Side-chain chemistry at a nanobody–porin interface

A surface made largely of loops poses an awkward chemical problem. Its exposed backbone and small polar side chains need hydrogen-bond partners to replace the water they lose, while its prolines and aromatic rings need close nonpolar contact. The site considered here, on a porin family protein from Chlorobiaceae, mixed both kinds of chemistry across its loops and neighbouring strands. The binder was a nanobody of 121 residues.

Target sequence: MIFPLLAAACFSMPVLAHASSNPYVSVSGGPGLMTNSTVNNASGWATYKTGYLINAAVGLKTDYARIEAEVGYHNNNLDTWGPAPAISGSSISMWTFMANGYIDYTIKDLEIAPYLMAGLGLAAVQGNDTSTTKNDSVLAWQLGAGISFKASEKVSIDLGYRYFAAGDAKLDADTFSISSHNIIAGIRYEL

Starting nanobody: QVQLVESGGGLVQAGGSLRLSCAASGFTFNIKFLRWYRQAPGKEREWVAAIEYDGGTTYYADSVKGRFTISRDNAKNTVYLQMNSLKPEDTAVYYCNVLVEDPLGFSEDYWGQGTQVTVSA

Structure prediction before any mutation:
């Protein structure tokens, strides 16, 4: 488990951030466009409908960087399984636990800041079918870019894109590849 | 330009047979499946049969197993649906479909215009 390490990393940064850092909290979410999964070496076997994700995070911000711990929930209904439509109600869902780093570039004359981000952590993947739920925990990573708008002295609005990927999830007898293109909108509040 | 052209529809009495054809051309991405769907009046479009582009494995909806056969002519990029023992409930517009996978890892469907099949009692 990497939760203690992520939490420790967030709490061990106060010394470096003491001079010019602000703690913050955020909530975010948006559509998740999960790519086709390779299932047991059959490329493109599982396909998905557009899904969603919802995230909450805490972090520390300097003038040009942020470090955060994030918990997220992702859900995508299956669209097809092999040649046929997927059984109604079938889905892949994930709880994600990520440590994210951001580089923010503040444009002084505008209340906007382009950013790049990367994250590393775990995805607890759940395959939901009929009356059963199968699950597996895998390493996950993400890369993203976007823009932040400063809406007030303490409130920022973040818009961005993330590519999310995880190790192959073993759900009962099946192995699924996992990746997603996520569009993120969120509100960040400096404490 | 992707093109799918169906042919072979028509009117037939119950218990009869028809053979549908679909000529496919212009695909630039990896084709995964060649499929047939149908849509009866007032109903949603439903999947009927599929053949894998690679390897030729065939799949059928339960409602048509044992009566319909999907096949493919590799030389002509043509997929066929042989429909035997037709029932009035098989009456629908039949659509040819090609499922491709794009470089971003998403699937895309291409559809023909459809051909009417009518089975009289």
């Amino acid at each position: 488990m990497i939760f203690p390490l992520l939490a420790a990393a967030c709490f061990s940064m106060p010394v470096l951030a003491h001079a010019s850092s602000n703690p913050y909290v955020s909530v975010s979410g948006g559509p998740g466009l999960m790519t086709n999964s390779t299932v047991n070496n059959a490329s493109g076997w599982a396909t998905y409908k557009t899904g969603y994700l919802i995230n909450a995070a805490v972090g520390l911000k300097t003038d040009y960087a942020r470090i955060e711990a994030e918990v997220g929930y992702h859900n995508n209904n299956l669209d097809t399984w092999g040649p046929a439509p997927a059984i109604s109600g079938s889905s892949i869902s994930m709880w994600t636990f990520m440590a994210n780093g951001y580089i923010d570039y503040t444009i002084k004359d505008l209340e906007i800041a382009p950013y790049l981000m990367a994250g590393l952590g775990l995805a607890a993947v759940q395959g939901n079918d009929t009356s059963t739920t199968k699950n597996d925990s895998v390493l996950a990573w993400q890369l993203g870019a976007g823009i932040s708008f400063k809406a007030s002295e303490k409130v920022s609005i973040d818009l961005g894109y993330r590519y999310f990927a995880a190790g192959d999830a073993k759900l009962d007898a099946d192995t699924f590849s996992i990746s997603s293109h996520n569009i993120i909108a969120g509100i960040r509040y400096e404490l | 330009q992707v093109q799918l052209v169906e042919s072979g529809g028509g009117l037939v009495q119950a218990g009869g047979s028809l053979r549908l054809s679909c000529a496919a051309s212009g695909f630039t991405f990896n084709i995964k499946f060649l499929r047939w769907y149908r849509q009866a009046p007032g109903k949603e479009r439903e999947w009927v049969a599929a053949i894998e582009y690679d390897g030729g494995t065939t799949y059928y909806a339960d409602s048509v197993k044992g009566r319909f056969t999907i096949s493919r002519d590799n030389a002509k990029n043509t997929v066929y649906l042989q429909m035997n023992s037709l029932k009035p409930e098989d009456t629908a517009v039949y659509y040819c479909n090609v499922l491709v996978e794009d470089p971003l890892g998403f699937s895309e469907d291409y559809w023909g215009q459809g051909t009417q099949v009518t089975v009289s009692a």

All structures and binding effects described here were computed, and none was measured. Residues are numbered sequentially along each chain, without an antibody numbering scheme. Each design was made from the template, meaning the best design up to that point, and was compared with it. The first template was the starting nanobody, which could not be placed reliably on the target.

1. The first design combined F33Y/R35M in CDR1, adding a hydroxyl to one side chain and removing the positive charge from another. Neither original residue had a known partner on the target. The pair was predicted to impair binding. This design also lacked a dependable binding geometry, so no contact could explain the result, and the starting nanobody remained the template.

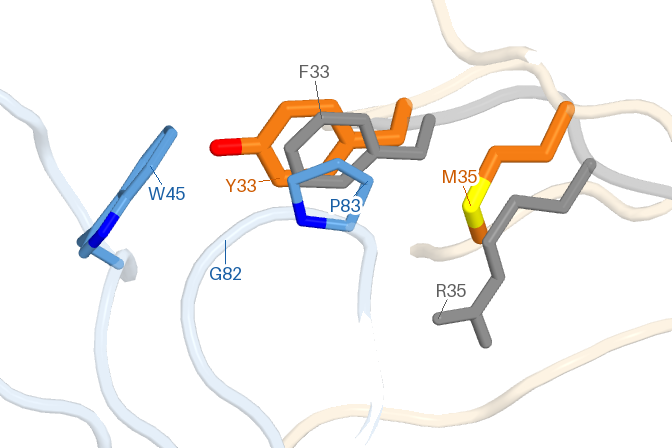
F33Y/R35M near target Trp45, Gly82 and Pro83, with old side chains in gray, new ones in orange and target residues in blue. In every panel, a dashed line is a polar contact in that particular model; the text counts only contacts that most of the models share.

2. F33I/F106Y replaced a CDR1 ring with a branched aliphatic side chain and gave a CDR3 ring a hydroxyl. The contacts of both phenylalanines were undefined. Predicted binding was impaired, and the design was set aside. Its placement stayed uncertain, and the effects of the two substitutions could not be separated.

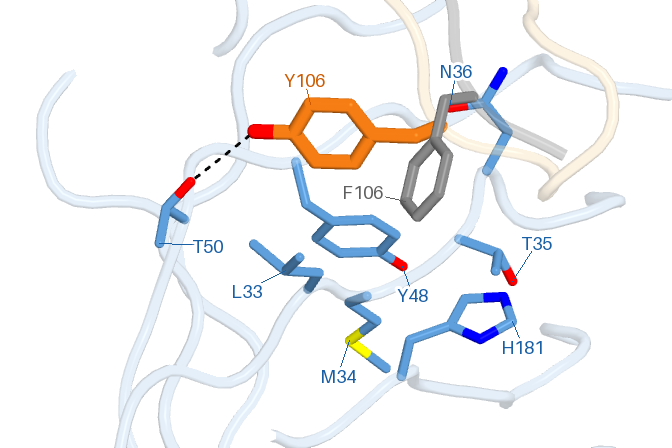
F106Y with target Leu33, Met34, Thr35, Asn36 and His181 among the residues shown.

3. Y59M exchanged an aromatic residue in CDR2, with no established contacts, for a flexible thioether. This substitution was predicted to impair binding and was not kept. With neither complex well defined, there was no structural explanation to offer.

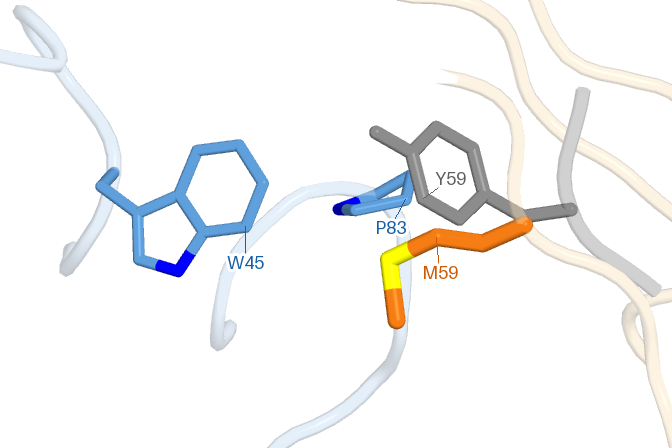
Y59M beside target Trp45 and Pro83.

4. R35W/S107T put a large indole in place of the CDR1 arginine and added a methyl group to a CDR3 serine. What the old residues touched was again unknown. The prediction was for impaired binding, so the template stood. No trustworthy arrangement of the two proteins emerged to show why.

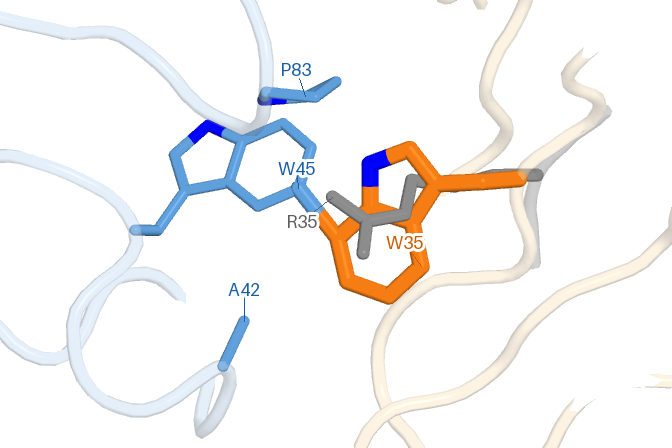
R35W near target Ala42, Trp45 and Pro83, with the old binder superimposed on the new pose.

5. F106N turned the CDR3 phenylalanine, still without assigned partners, into a small polar amide. It was predicted to impair binding and was dropped. A loss of nonpolar surface could have been responsible, but the modelled complex was too uncertain to support that reading.

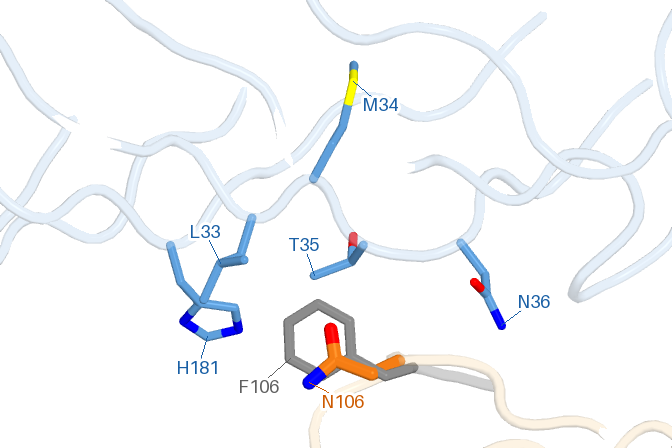
F106N near target Leu33, Met34, Thr35, Asn36 and His181.

6. K32A/G105S trimmed a CDR1 lysine to a methyl group and gave a CDR3 glycine a side chain. Neither had a defined role at the interface. Binding was predicted to be impaired, and both substitutions were discarded. The nanobody still had no settled position from which to infer a cause.

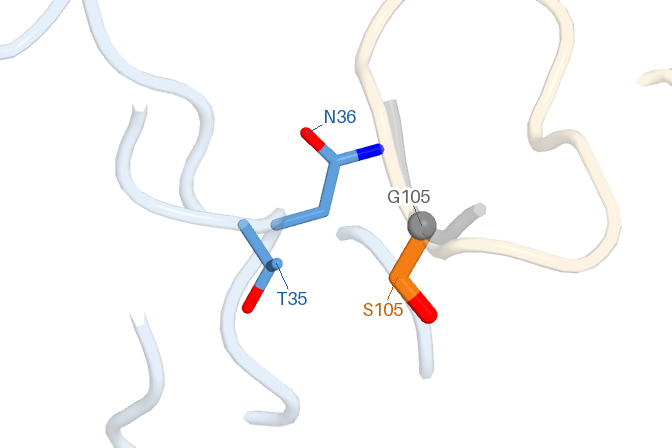
G105S beside target Thr35 and Asn36.

7. L99M/F106Y changed two CDR3 residues whose contacts were unresolved, making one side chain unbranched and adding a hydroxyl to the other. The pair was predicted to improve binding greatly and became the template. A well-defined complex now appeared. The nanobody's Tyr106 lay against target Leu33, Met34, Thr35 and His181 and hydrogen-bonded to the backbone of Leu33, while its Met99 only grazed target Gly44 and Thr47. Tyrosine plausibly suited this patch because its ring could cover nonpolar surface while its hydroxyl satisfied an exposed peptide group. The credit could not be divided, however, and F106Y had brought no predicted gain when paired with F33I in design 2.

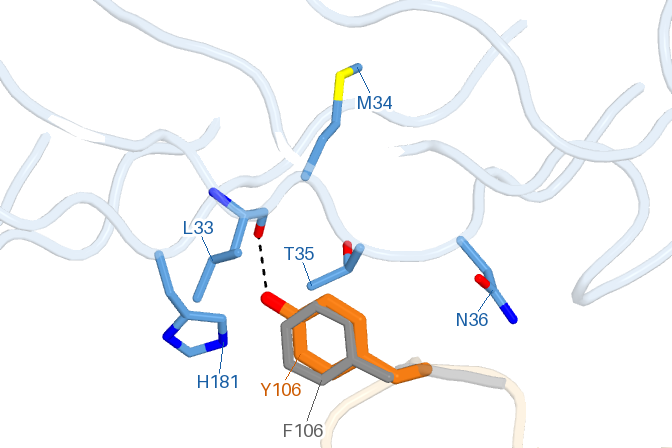
F106Y with target Leu33, Met34, Thr35, Asn36 and His181.

8. A50G/L104G removed two side chains. Ala50 in CDR2 had rested on target Pro83, and Leu104 in CDR3 had brushed target Thr35 and His181. A large improvement in binding was predicted, and both glycines entered the template. Gly50 made only marginal contact with Pro83, as did Gly104 with Thr35, but their surroundings changed. The nanobody's framework Trp47 gained a hydrogen bond to the Pro83 backbone as its Arg35 lost one. Its Glu52 also met target Trp45, and its Tyr59 met target Ala84. Removing bulk, or freeing the backbone, may have let neighbouring residues settle against the target, although neither glycine was tested alone.

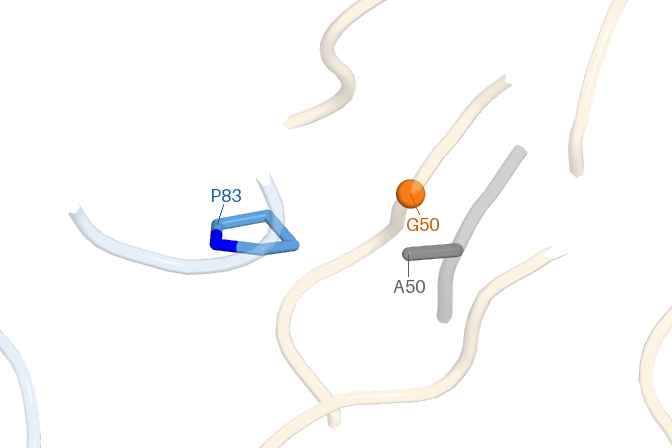
A50G beside target Pro83.

9. G105D/Y106S altered adjacent CDR3 residues. Gly105 had formed a backbone-to-backbone hydrogen bond with target Asn36, and Tyr106 had covered the patch of target Leu33, Met34, Thr35 and His181 while bonding to the Leu33 backbone. The combination was predicted to impair binding severely and was rejected. The complex was no longer well defined. Serine was probably too short to replace the ring, and aspartate may have added the cost of burying a charge.

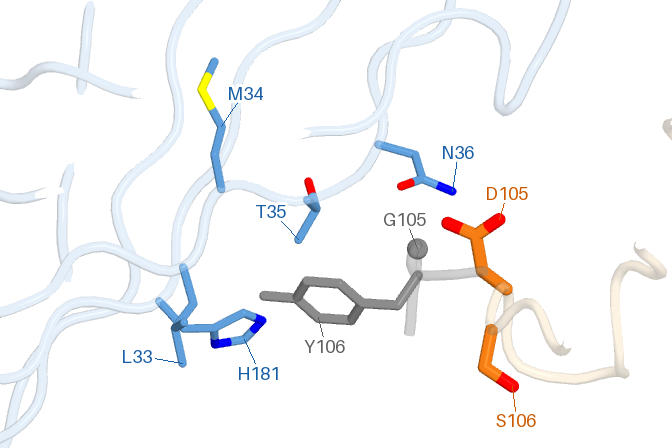
G105D/Y106S superimposed on the earlier design's pose, with target Leu33, Met34, Thr35, Asn36 and His181.

10. F33L kept a hydrophobic residue in CDR1 but removed its aromatic ring, which had nestled against target Trp45, Gly82 and Pro83. This one substitution was predicted to impair binding greatly, and Phe33 was retained. The leucine design could not be positioned with confidence. A flat ring probably fitted the tryptophan and proline in a way that a branched chain could not, which may also bear on the isoleucine in design 2. The tyrosine in design 1 had been accompanied by R35M, so it did not reveal whether another ring would serve.

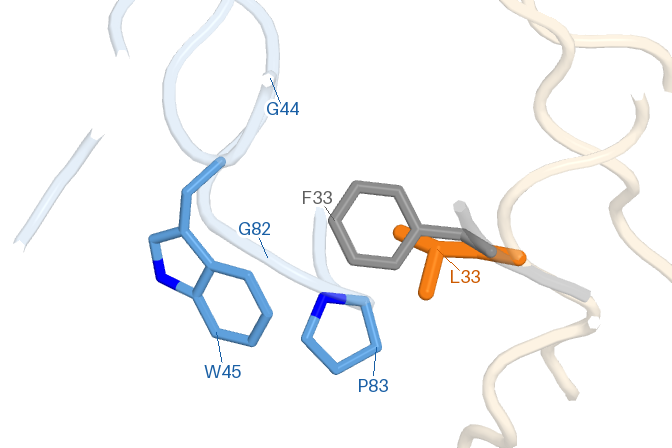
F33L with target Gly44, Trp45, Gly82 and Pro83.

11. M99L/E101Y restored the original leucine and replaced a CDR3 carboxylate with a phenol. Met99 had lightly touched target Asn36, Gly44 and Thr47. Glu101 had sat against target Ser43, hydrogen-bonding to it, to Asn36 and to the Gly44 backbone. Predicted binding was sharply impaired, leaving the template unchanged. No reliable binding geometry survived. Losing a compact group able to accept hydrogen bonds from several directions was a likely cause, but the return to leucine could also have mattered.

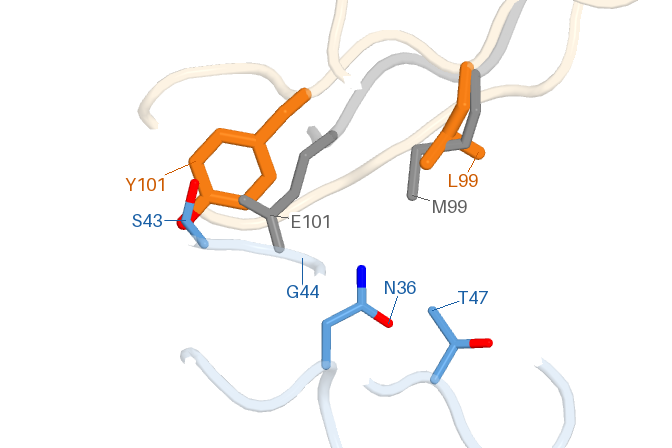
M99L/E101Y overlaid on the earlier design's pose, with target Asn36, Ser43, Gly44 and Thr47.

12. Y106T kept a hydroxyl but removed the ring that had spanned target Leu33, Met34, Thr35 and His181 and carried its own hydroxyl to the Leu33 backbone. The substitution was predicted to impair binding strongly and was not adopted. Thr106 merely skimmed target Asn36, and a new hydrogen bond from the nanobody's Arg35 to the backbone of target Gly82 did not compensate. A hydroxyl on a short side chain apparently lacked both the reach and the surface of tyrosine.

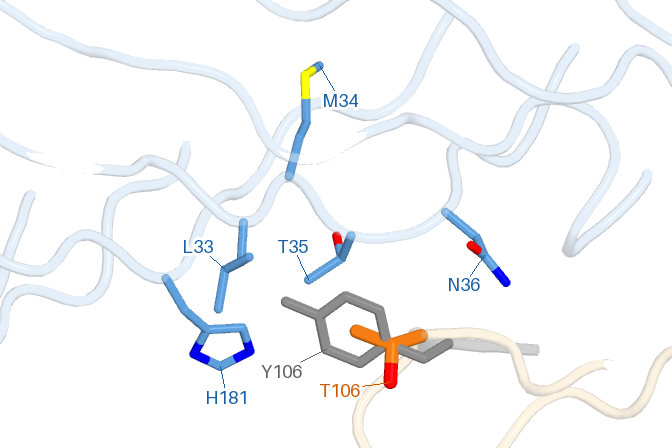
Y106T with target Leu33, Met34, Thr35, Asn36 and His181.

13. G104V/G105R gave side chains to two consecutive CDR3 glycines. Gly104 had grazed target Thr35, and Gly105 had paired its backbone with that of target Asn36. Binding was predicted to be impaired, so the glycines stayed. Val104 still made only faint contact with Thr35, while Arg105 kept the backbone bond and added a hydrogen bond to target Ser179. Elsewhere, the nanobody's Glu101 lost its hydrogen bond and packing with target Ser43, and its Tyr59 left target Ala84. The larger residues may have shifted the loop, gaining a new contact at the expense of existing ones.

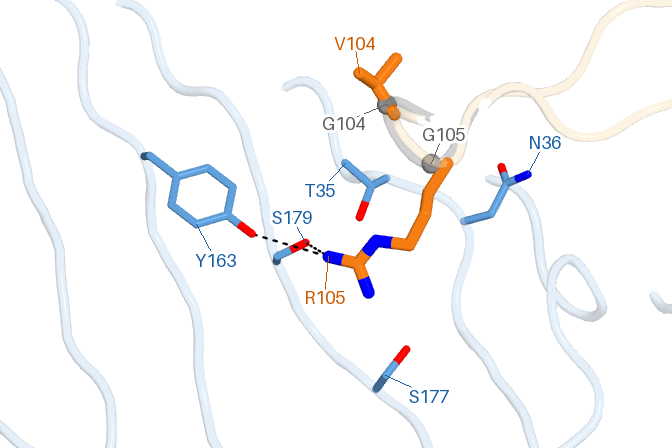
G104V/G105R with target Thr35, Asn36, Tyr163, Ser177 and Ser179.

14. K32F/Y106L replaced two hydrogen-bonding side chains with purely nonpolar ones. Lys32 had bonded to both the side chain and backbone of target Ser43, and Tyr106 had bonded to the Leu33 backbone while covering its usual patch. A large impairment of binding was predicted, and the design was abandoned. Phe32 leaned on target Ser43 and Gly44, and Leu106 touched target Leu33, Thr35 and His181, but the old hydrogen bonds and the Met34 contact were gone. The nanobody's Glu101 also parted from Ser43, and its Tyr59 from Ala84. In return, Met99 packed against target Thr47 and the Gly104 backbone bonded to target His181. These gains seemed a poor exchange for the polar contacts, though either substitution might have dominated.

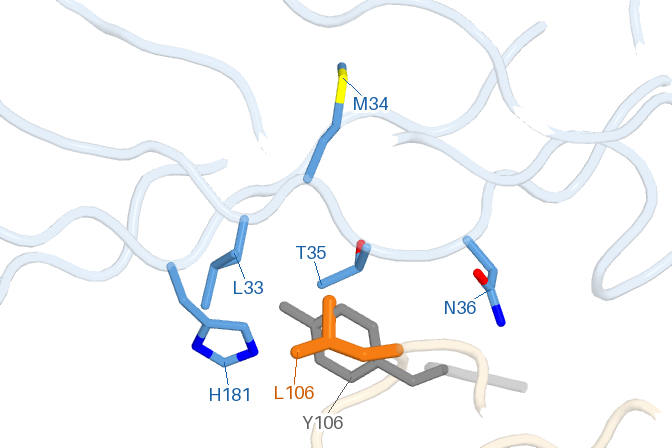
Y106L with target Leu33, Met34, Thr35, Asn36 and His181.

15. Y59M was made again, this time on a template in which Tyr59 lay against target Trp45, Pro83 and Ala84. It was predicted to improve binding and was carried forward. Met59 kept the contacts with Pro83 and Ala84 but gave up Trp45, which the nanobody's Thr57 now touched. Its Arg35 also regained the hydrogen bond to the Pro83 backbone. The slimmer, flexible side chain may have allowed its neighbours to fit better. Since the same substitution had been predicted to impair binding in design 3, any such advantage seemed to depend on an interface already being in place.

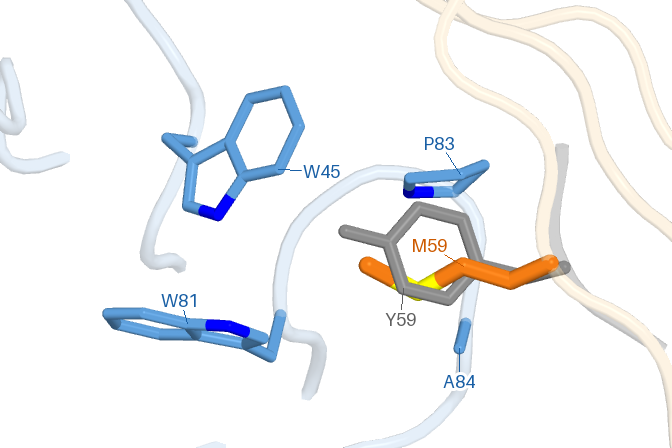
Y59M with target Trp45, Trp81, Pro83 and Ala84.

16. Y106G deleted the side chain that had bonded to the backbone of target Leu33 and covered Leu33, Met34, Thr35 and His181. Predicted binding was greatly impaired, and the tyrosine was kept. Gly106 offered only a backbone hydrogen bond to target Asn36, and the nanobody's Lys32 lost its packing against target Ser43. As with threonine, the likely reason was that a small residue left the patch uncovered.

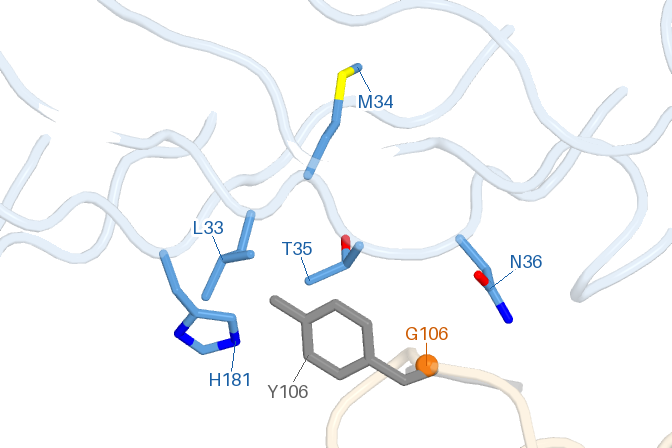
Y106G with target Leu33, Met34, Thr35, Asn36 and His181.

The best design overall was design 15, carrying A50G/Y59M/L99M/L104G/F106Y. It was predicted to bind far better than the starting nanobody, and its modelled interface was well defined.

Final nanobody: QVQLVESGGGLVQAGGSLRLSCAASGFTFNIKFLRWYRQAPGKEREWVAGIEYDGGTTMYADSVKGRFTISRDNAKNTVYLQMNSLKPEDTAVYYCNVMVEDPGGYSEDYWGQGTQVTVSA

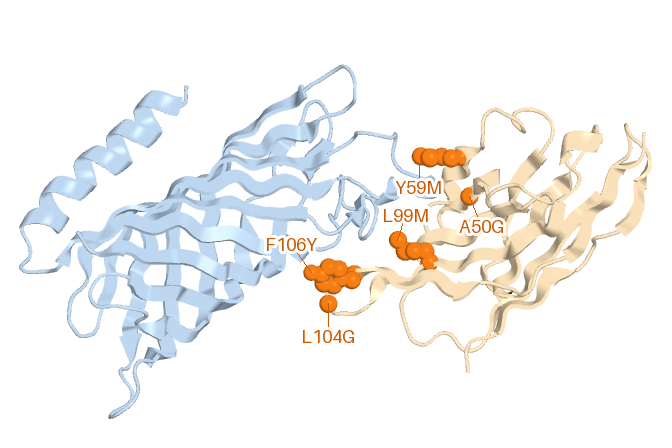
The final complex, with the target in pale blue, the nanobody in pale orange and the side chains that differ from the start as orange spheres.

The predictions favored a binder that engaged three parts of this target. The patch of target Leu33, Met34, Thr35 and His181 was best served by tyrosine at binder position 106, which combined a broad ring with a hydrogen bond to the backbone. Target Asn36, Ser43 and Gly44 were met by polar groups, namely the binder's Lys32, Glu101 and Ser107 and the backbone of its Gly105. Around target Trp45 and the stretch from Gly82 to Pro85, the preference was for close packing by binder Phe33, Trp47 and Met59, with Glu52 and Thr57 against Trp45, and with Arg35 and Trp47 bonding to the Pro83 backbone. Glycines at binder positions 50 and 104 and methionine at 99 were favored too, although each had entered as part of a pair.

The clearest changes to avoid, according to the predictions, were shrinking Tyr106 and making Phe33 aliphatic. Paired substitutions also argued, less directly, against replacing Lys32 or Glu101 with aromatic residues and against adding bulk at positions 104 and 105.